# Tuning a nanobody against a Streptomyces Ig domain

The starting design was a nanobody (VHH) that could not be placed on its target with any confidence. That target was a bacterial Ig domain-containing protein from Streptomyces, and the sequence used may be just one domain of it.

Target sequence: MVGSITVSADHKTVRHGQSVTFAGHVKGVKAGTTLVLQHRMNGKWTTLRTTTVVNRNGNFSIRRAFTAKGNETVRVVTRDGKVMSSPVSVKVS

Starting nanobody: QVQLVESGGGLVQAEGSLRLSCLVSGDISFFAFMGWYRQAPGKQREFVARIINDGTTKYADSVRGRFTISKDNSKKTLYLQMGSLQPEDTAVYYCRLRLRTVYWGQGTQVTVSS

Modelled complex:
Amino acid sequence: MVGSITVSADHKTVRHGQSVTFAGHVKGVKAGTTLVLQHRMNGKWTTLRTTTVVNRNGNFSIRRAFTAKGNETVRVVTRDGKVMSSPVSVKVS
Amino acid sequence: QVQLVESGGGLVQAEGSLRLSCLVSGDISFFAFMGWYRQAPGKQREFVARIINDGTTKYADSVRGRFTISKDNSKKTLYLQMGSLQPEDTAVYYCRLRLRTVYWGQGTQVTVSS
């Protein structure tokens, strides 16, 4: 069984210091599983401290403030790294 | 292809109630961000309420406590229950869905008479 994570952002552009909510759905990932937010920096993914938990319907939401200006590319990943979403970009102005 | 169709608008006296519906059509696997916006004549479109796929809601301060957003995933329908309506709630109400892009409905007119 191959798991999947689908995610969307409530805003694609925010001012620095403002929050974005990421919400989505998983398949093949148990309720209660911890999901982490990662950002791409210099071609590598770095795990942020922001986490959430998959609810019993397979849904999740995760909220993060972005302080650095520029384009932030993020994804949602299981803590063990085995299941990950496609990247989502947010412009921070 | 995704389409949004609002219904349930109309004329109502102040302190009355209306329930708006937004039917979502198209082949989509989940609804992450659904919401209602409104636009009064001569004003910018403004946020009213939003619901995300885990049931968490957010409301504009001007409608908190009077309006309730909900959804029925099996019917692919978003609702806005509007209570204690006042003349300033008069507007065209739009359903909004965000996936990769933003989809809007055509709008439904709500008119609240004094």

Every structure and outcome here came from computation, so the effects on binding are plausible estimates rather than measurements. Residues are numbered sequentially along each chain, without an antibody numbering scheme. Each variant made one substitution in the best design so far and was compared with that design.

## Positions in CDR1 and CDR2

The first variant was Phe33Asn, in the binder's CDR1 loop. Without a reliable pose, Phe33 had no known partners on the target. The variant scored below the starting design and was set aside. Its placement was uncertain too, so no contacts could explain the difference.

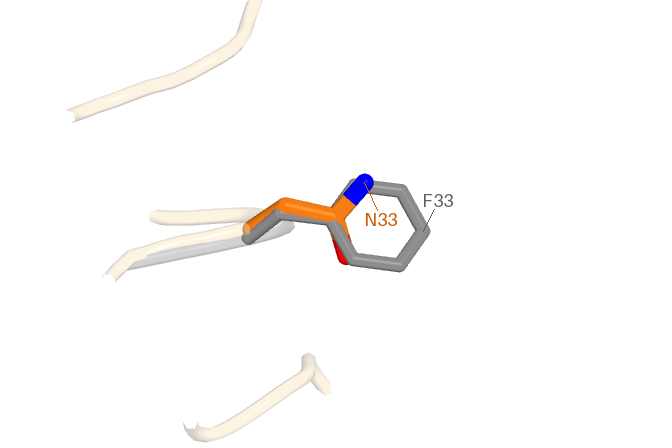
Phe33Asn, with the old binder laid onto the new pose and no target residue near enough to draw; close-ups show the old side chain in gray, the new one in orange and target residues in blue. In every panel, a dashed line is a polar contact in that particular model; the text goes by what most predictions agree on, which may be fewer bonds.

Lys58Asp reversed a charge in CDR2, again at a residue whose contacts were unknown. Predicted affinity increased, and this became the best design so far. Asp58 made no consistent contact with the target, so the benefit may have been indirect, perhaps electrostatic.

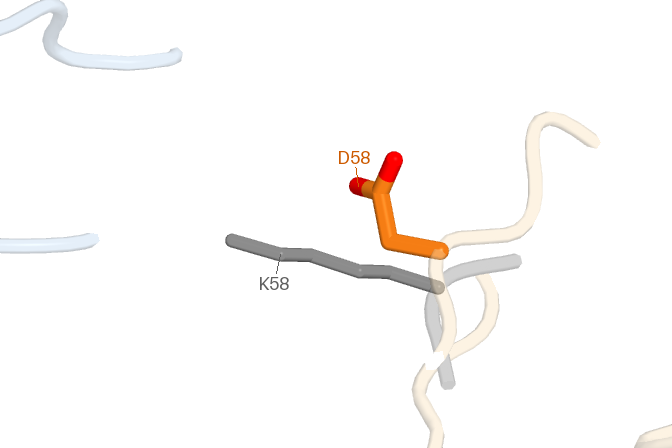
Lys58Asp, with no target residue close enough to be drawn.

## Around target Ser8 and Ser61

In CDR3, Arg98Tyr replaced an arginine that hydrogen-bonded to the backbone of target Ala9. The variant was superior by the score and was carried forward. Tyr98 gave up that bond and rested against target Ser8. A flat, neutral ring may have suited this strand better than a long, flexible, charged chain.

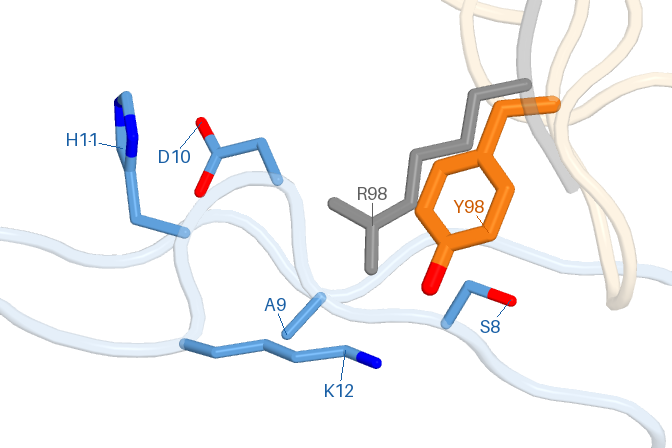
Arg98Tyr beside target Ser8, Ala9, Asp10, His11 and Lys12.

Asp54Val changed a CDR2 residue that hydrogen-bonded to target Ser61. The substitution was predicted to stabilize the complex and was kept. Val54 lay against target Asn59, Phe60 and Ser61. Pulling a carboxylate out of water is costly, and a compact, uncharged side chain probably covered this stretch more cheaply.

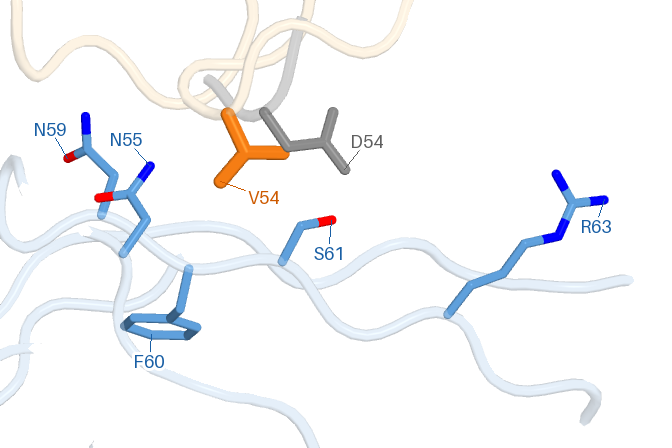
Asp54Val with target Asn55, Asn59, Phe60, Ser61 and Arg63.

Phe33Ala removed a CDR1 ring that, in the current pose, touched target Ser8, Ala9, Asp10, Thr21 and Ala23. The variant scored far below the best design so far and was dropped. It no longer had a dependable pose. The ring spanned two target strands, and a methyl group presumably left too much of that space empty.

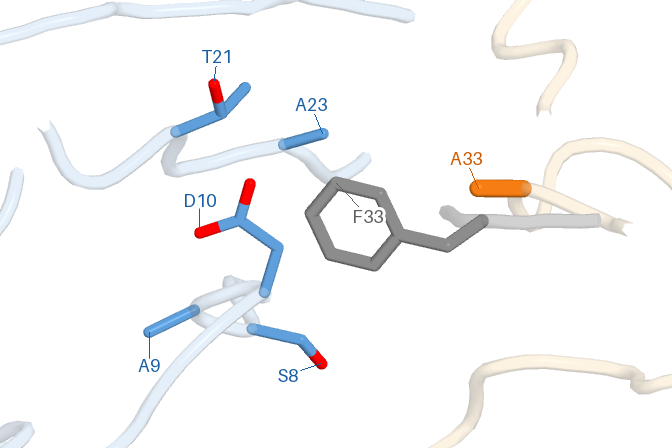
Phe33Ala laid onto the earlier design's pose, with target Ser8, Ala9, Asp10, Thr21 and Ala23.

## From target Thr21 to His25

Phe30Ser shrank another CDR1 phenylalanine, this one lying against target His25. Predicted affinity rose, and Ser30 joined the design. The serine only grazed His25, but the binder's Leu99 gained contact with target Thr6. Removing the bulky, hydrophobic ring may have let the neighbouring loops settle more comfortably.

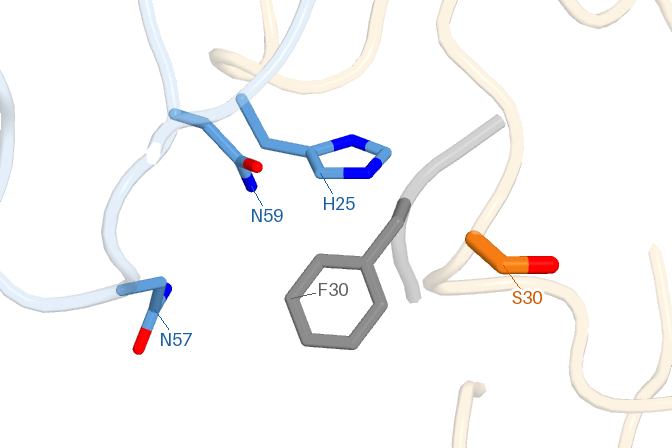
Phe30Ser near target His25, Asn57 and Asn59.

Ala32Ser added a hydroxyl to a small CDR1 residue that sat against target Ala23. The variant was inferior by the score, so Ala32 stayed. Ser32 kept the contact and added a hydrogen bond to the backbone of Ala23. That bond may not have repaid the cost of stripping water from the hydroxyl.

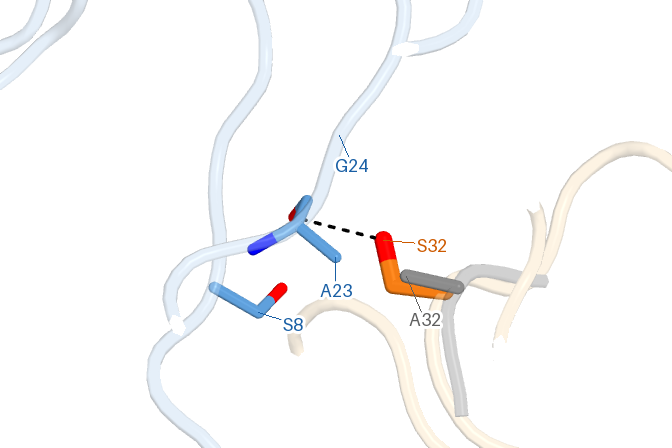
Ala32Ser with target Ser8, Ala23 and Gly24.

In CDR2, Ile52Gln replaced a side chain that only brushed target Thr21 and Ser61. It was predicted to destabilize the complex greatly and was discarded. Gln52 hydrogen-bonded to target Ser61, and the backbone of binder Ser29 gained a bond to target Asn59. These contacts did not explain the loss, though the branched, nonpolar isoleucine may have helped shape its own loop.

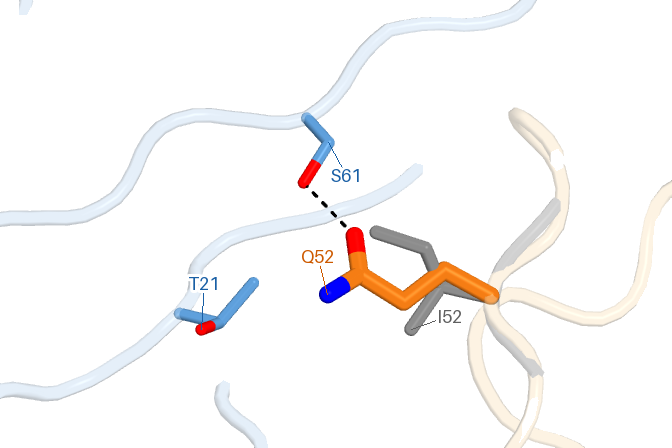
Ile52Gln beside target Thr21 and Ser61.

## CDR3, CDR2 and the patch between them

Leu99Tyr altered a CDR3 residue that leaned on target Thr6 and hydrogen-bonded through its backbone to target Ser8. Predicted affinity decreased, and leucine was retained. Tyr99 preserved the backbone bond but met Thr6 with a hydrogen bond in place of packing. Its polar tip may have been a poor match for this spot.

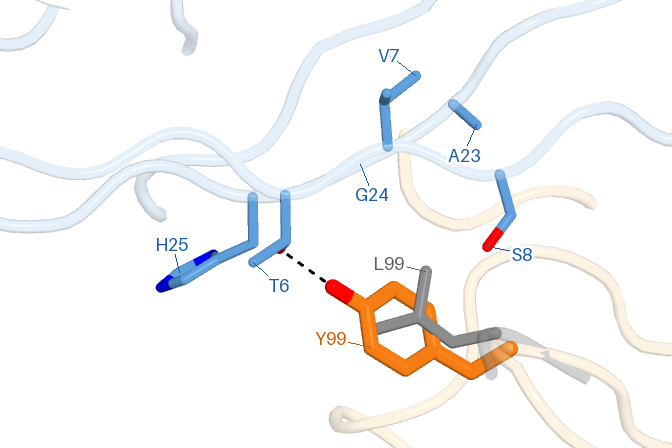
Leu99Tyr with target Thr6, Val7, Ser8, Ala23, Gly24 and His25.

Val54Thr swapped a methyl for a hydroxyl where CDR2 covered target Asn59, Phe60 and Ser61. The variant scored about level with the best design so far, which kept its valine. Thr54 held the same packing and added a hydrogen bond to Ser61, while the backbones of binder Ser29 and Ser30 bonded to target His25. The extra bonds brought no net gain, suggesting that the shared compact, uncharged shape mattered more.

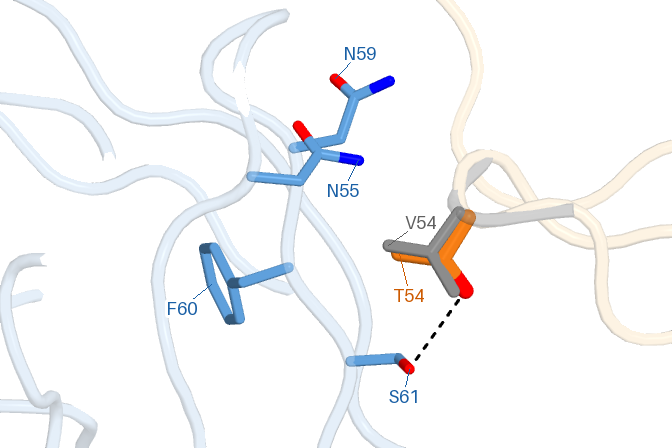
Val54Thr against target Asn55, Asn59, Phe60 and Ser61.

Phe33Glu put a negative charge in place of the ring covering target Ser8, Ala9, Asp10, Thr21 and Ala23. Predicted affinity fell sharply, and Phe33 stayed. The variant could not be positioned reliably. Glutamate lacked the broad nonpolar face, and its charge might also have been unwelcome near target Asp10.

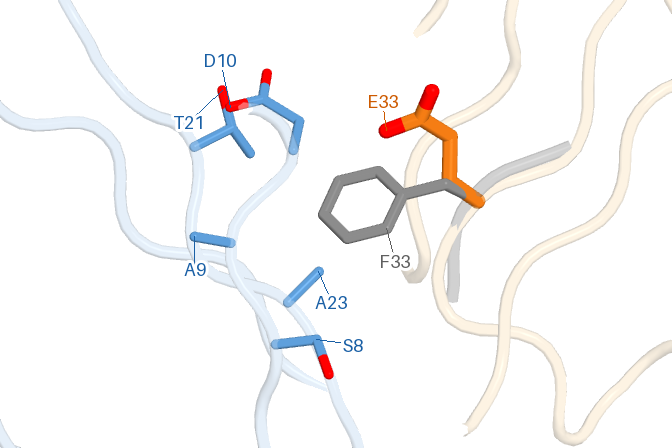
Phe33Glu laid onto the earlier design's pose, with target Ser8, Ala9, Asp10, Thr21 and Ala23.

Leu99Phe returned to the CDR3 leucine, with its side chain on target Thr6 and its backbone bonded to target Ser8. This variant scored above the best design so far and replaced it. Phe99 spread across target Thr6, Val7, Ser8, Gly24 and His25. The backbone bond to Ser8 now came from binder Arg100, and the backbone of binder Ser30 bonded to His25. The ring seemed to bridge two strands, and since tyrosine differs only by a hydroxyl, that group was the likely cause of its poorer showing.

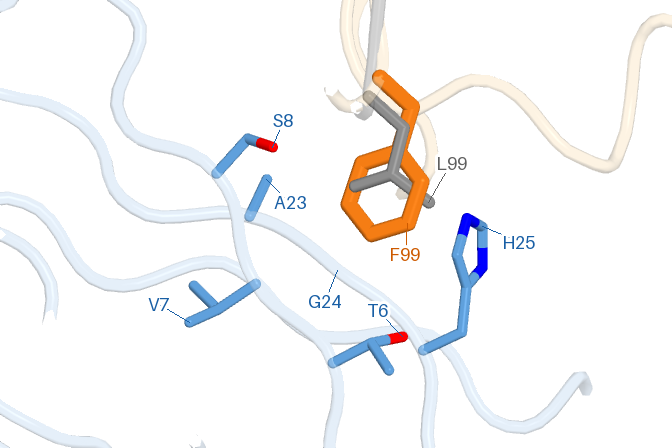
Leu99Phe with target Thr6, Val7, Ser8, Ala23, Gly24 and His25.

Val54Phe enlarged the CDR2 side chain resting on target Asn59, Phe60 and Ser61. It was far inferior by the score and was not kept. Phe54 lost that packing and made only glancing contact with target Asn55. Backbone hydrogen bonds between binder Asn53 and target Asn59, and between binder Arg100 and target Ser8, disappeared. Binder Arg50 and Ile52 gained packing on target Asp10 and Thr21, respectively, and binder Asp58 formed a salt bridge with target Arg63. The ring probably did not fit and shifted the whole nanobody.

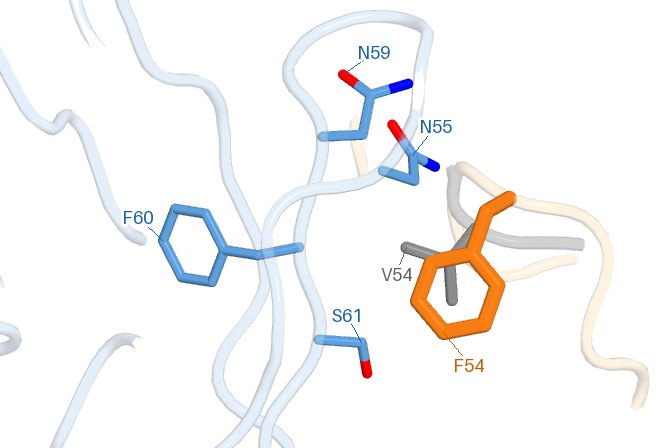
Val54Phe near target Asn55, Asn59, Phe60 and Ser61.

## Around target Asp10 and His25

Phe33Leu offered a smaller hydrophobic side chain to the patch of target Ser8, Ala9, Asp10, Thr21 and Ala23. The substitution was predicted to destabilize the complex severely and was rejected. Once more, no trustworthy pose emerged. Hydrophobicity alone seemed insufficient, and together with the asparagine, alanine and glutamate variants, this pointed to a need for the ring's size and flatness.

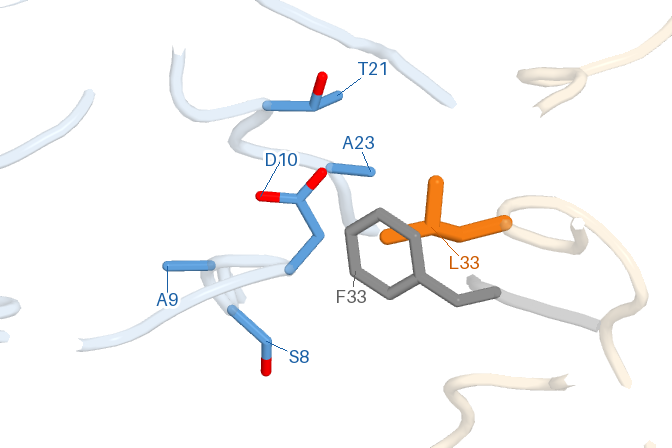
Phe33Leu laid onto the earlier design's pose, with target Ser8, Ala9, Asp10, Thr21 and Ala23.

Arg50Met neutralized a CDR2 residue that formed a salt bridge with target Asp10 but also lay close to the like charge of target Arg63. Predicted affinity decreased, so the arginine remained. Met50 had only slight contact with Asp10. The salt bridge was apparently worth more than relief from any repulsion.

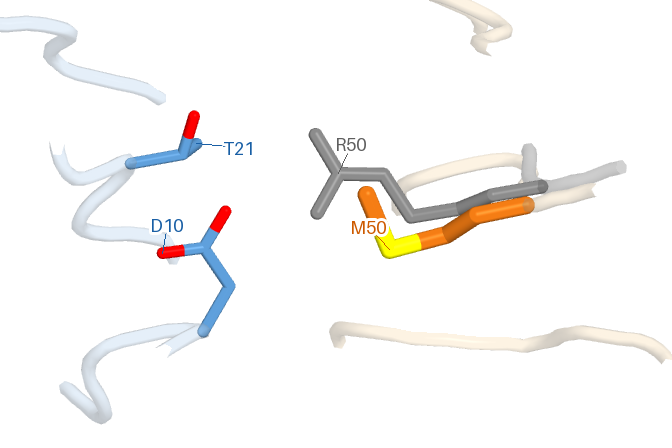
Arg50Met with target Asp10 and Thr21.

Arg50Asn tried a short, polar residue in place of the same arginine, which paired with target Asp10 near target Arg63. It scored far below the best design so far and was also dropped. Asn50 made no lasting contact with the target. It had lost reach as well as charge, which may be why it fared worse than methionine.

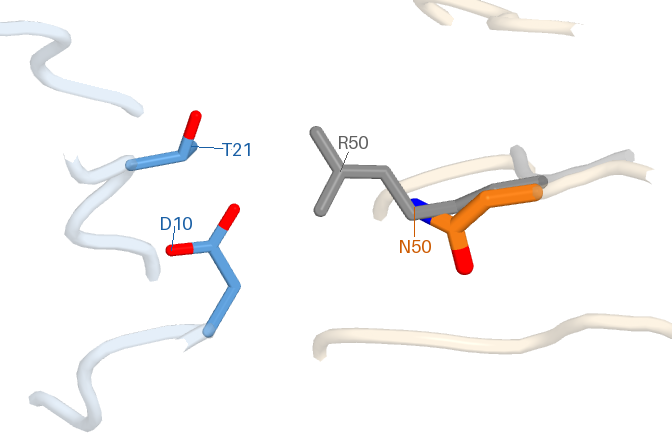
Arg50Asn with target Asp10 and Thr21.

In CDR3, Tyr98Trp enlarged the ring that sat on target Ser8. The variant was inferior by the score, and Tyr98 was kept. Trp98 hydrogen-bonded to the backbone of target Ala9 and lay against target Lys12, while the backbone bond to Ser8 moved from binder Arg100 to Phe99. Like the original arginine, tryptophan reached for Ala9 instead of covering Ser8, apparently a less favourable arrangement.

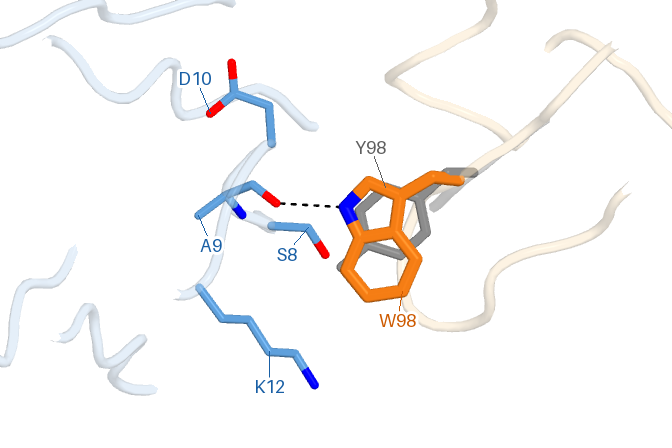
Tyr98Trp beside target Ser8, Ala9, Asp10 and Lys12.

Ser30His changed a CDR1 residue whose backbone hydrogen-bonded to target His25. Predicted affinity was essentially unchanged, and the design kept Ser30. His30 made the same backbone bond. The contact did not use the side chain, which may explain why either polar residue served, although phenylalanine had been less suitable.

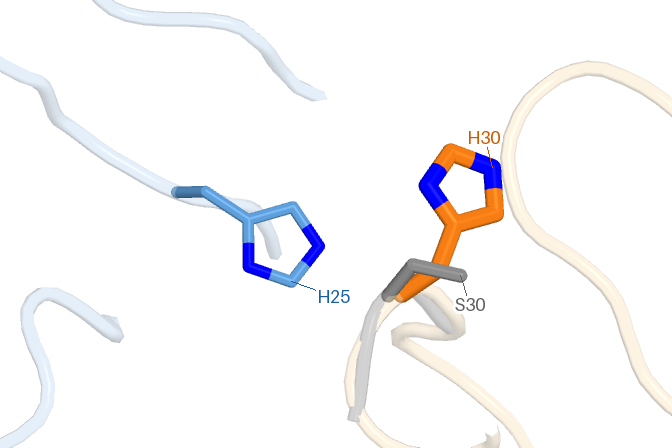
Ser30His next to target His25.

## The assembled interface

The best design overall carried Phe30Ser, Asp54Val, Lys58Asp, Arg98Tyr and Leu99Phe. It scored far above the starting nanobody, and its interface was predicted with confidence.

Final nanobody: QVQLVESGGGLVQAEGSLRLSCLVSGDISSFAFMGWYRQAPGKQREFVARIINVGTTDYADSVRGRFTISKDNSKKTLYLQMGSLQPEDTAVYYCRLYFRTVYWGQGTQVTVSS

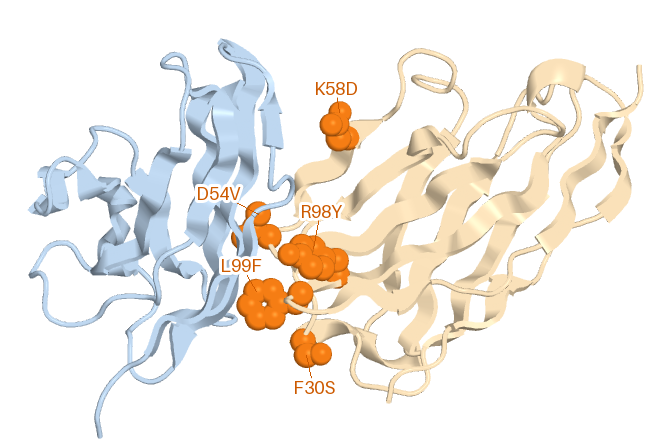
The final complex, with the target in pale blue, the binder in pale orange and the side chains that differ from the start as orange spheres.

## What the target asks of a binder

The predictions favored covering the target's strands with well-fitted, mostly nonpolar side chains. Binder Phe33 was central, spanning target Ser8 to Asp10, Thr21 and Ala23, and none of the replacements tried matched it. Beside it, position 99 did best with phenylalanine across target Thr6 to Ser8, Gly24 and His25, position 98 with tyrosine on Ser8, and position 32 with alanine on Ala23.

In CDR2, the predictions favored the long, positive Arg50 opposite target Asp10, a nonpolar isoleucine at 52, and a compact, uncharged valine or threonine at 54 over target Asn59 to Ser61. Aspartate was preferred to lysine at 58, despite having no steady contact. Binder Asn53, never varied, hydrogen-bonded to target Gly24 and Asn59. Backbone bonds from binder positions 30 and 100 to target His25 and Ser8 completed the interface, with serine or histidine serving about equally at 30.

The predictions argued against losing the ring at 33 or the charge at 50, and against phenylalanine at 30 or 54 and tryptophan at 98. They also discouraged adding polar groups just to gain a hydrogen bond: Ser32, Gln52 and Tyr99 each made a new one, and each lowered predicted affinity.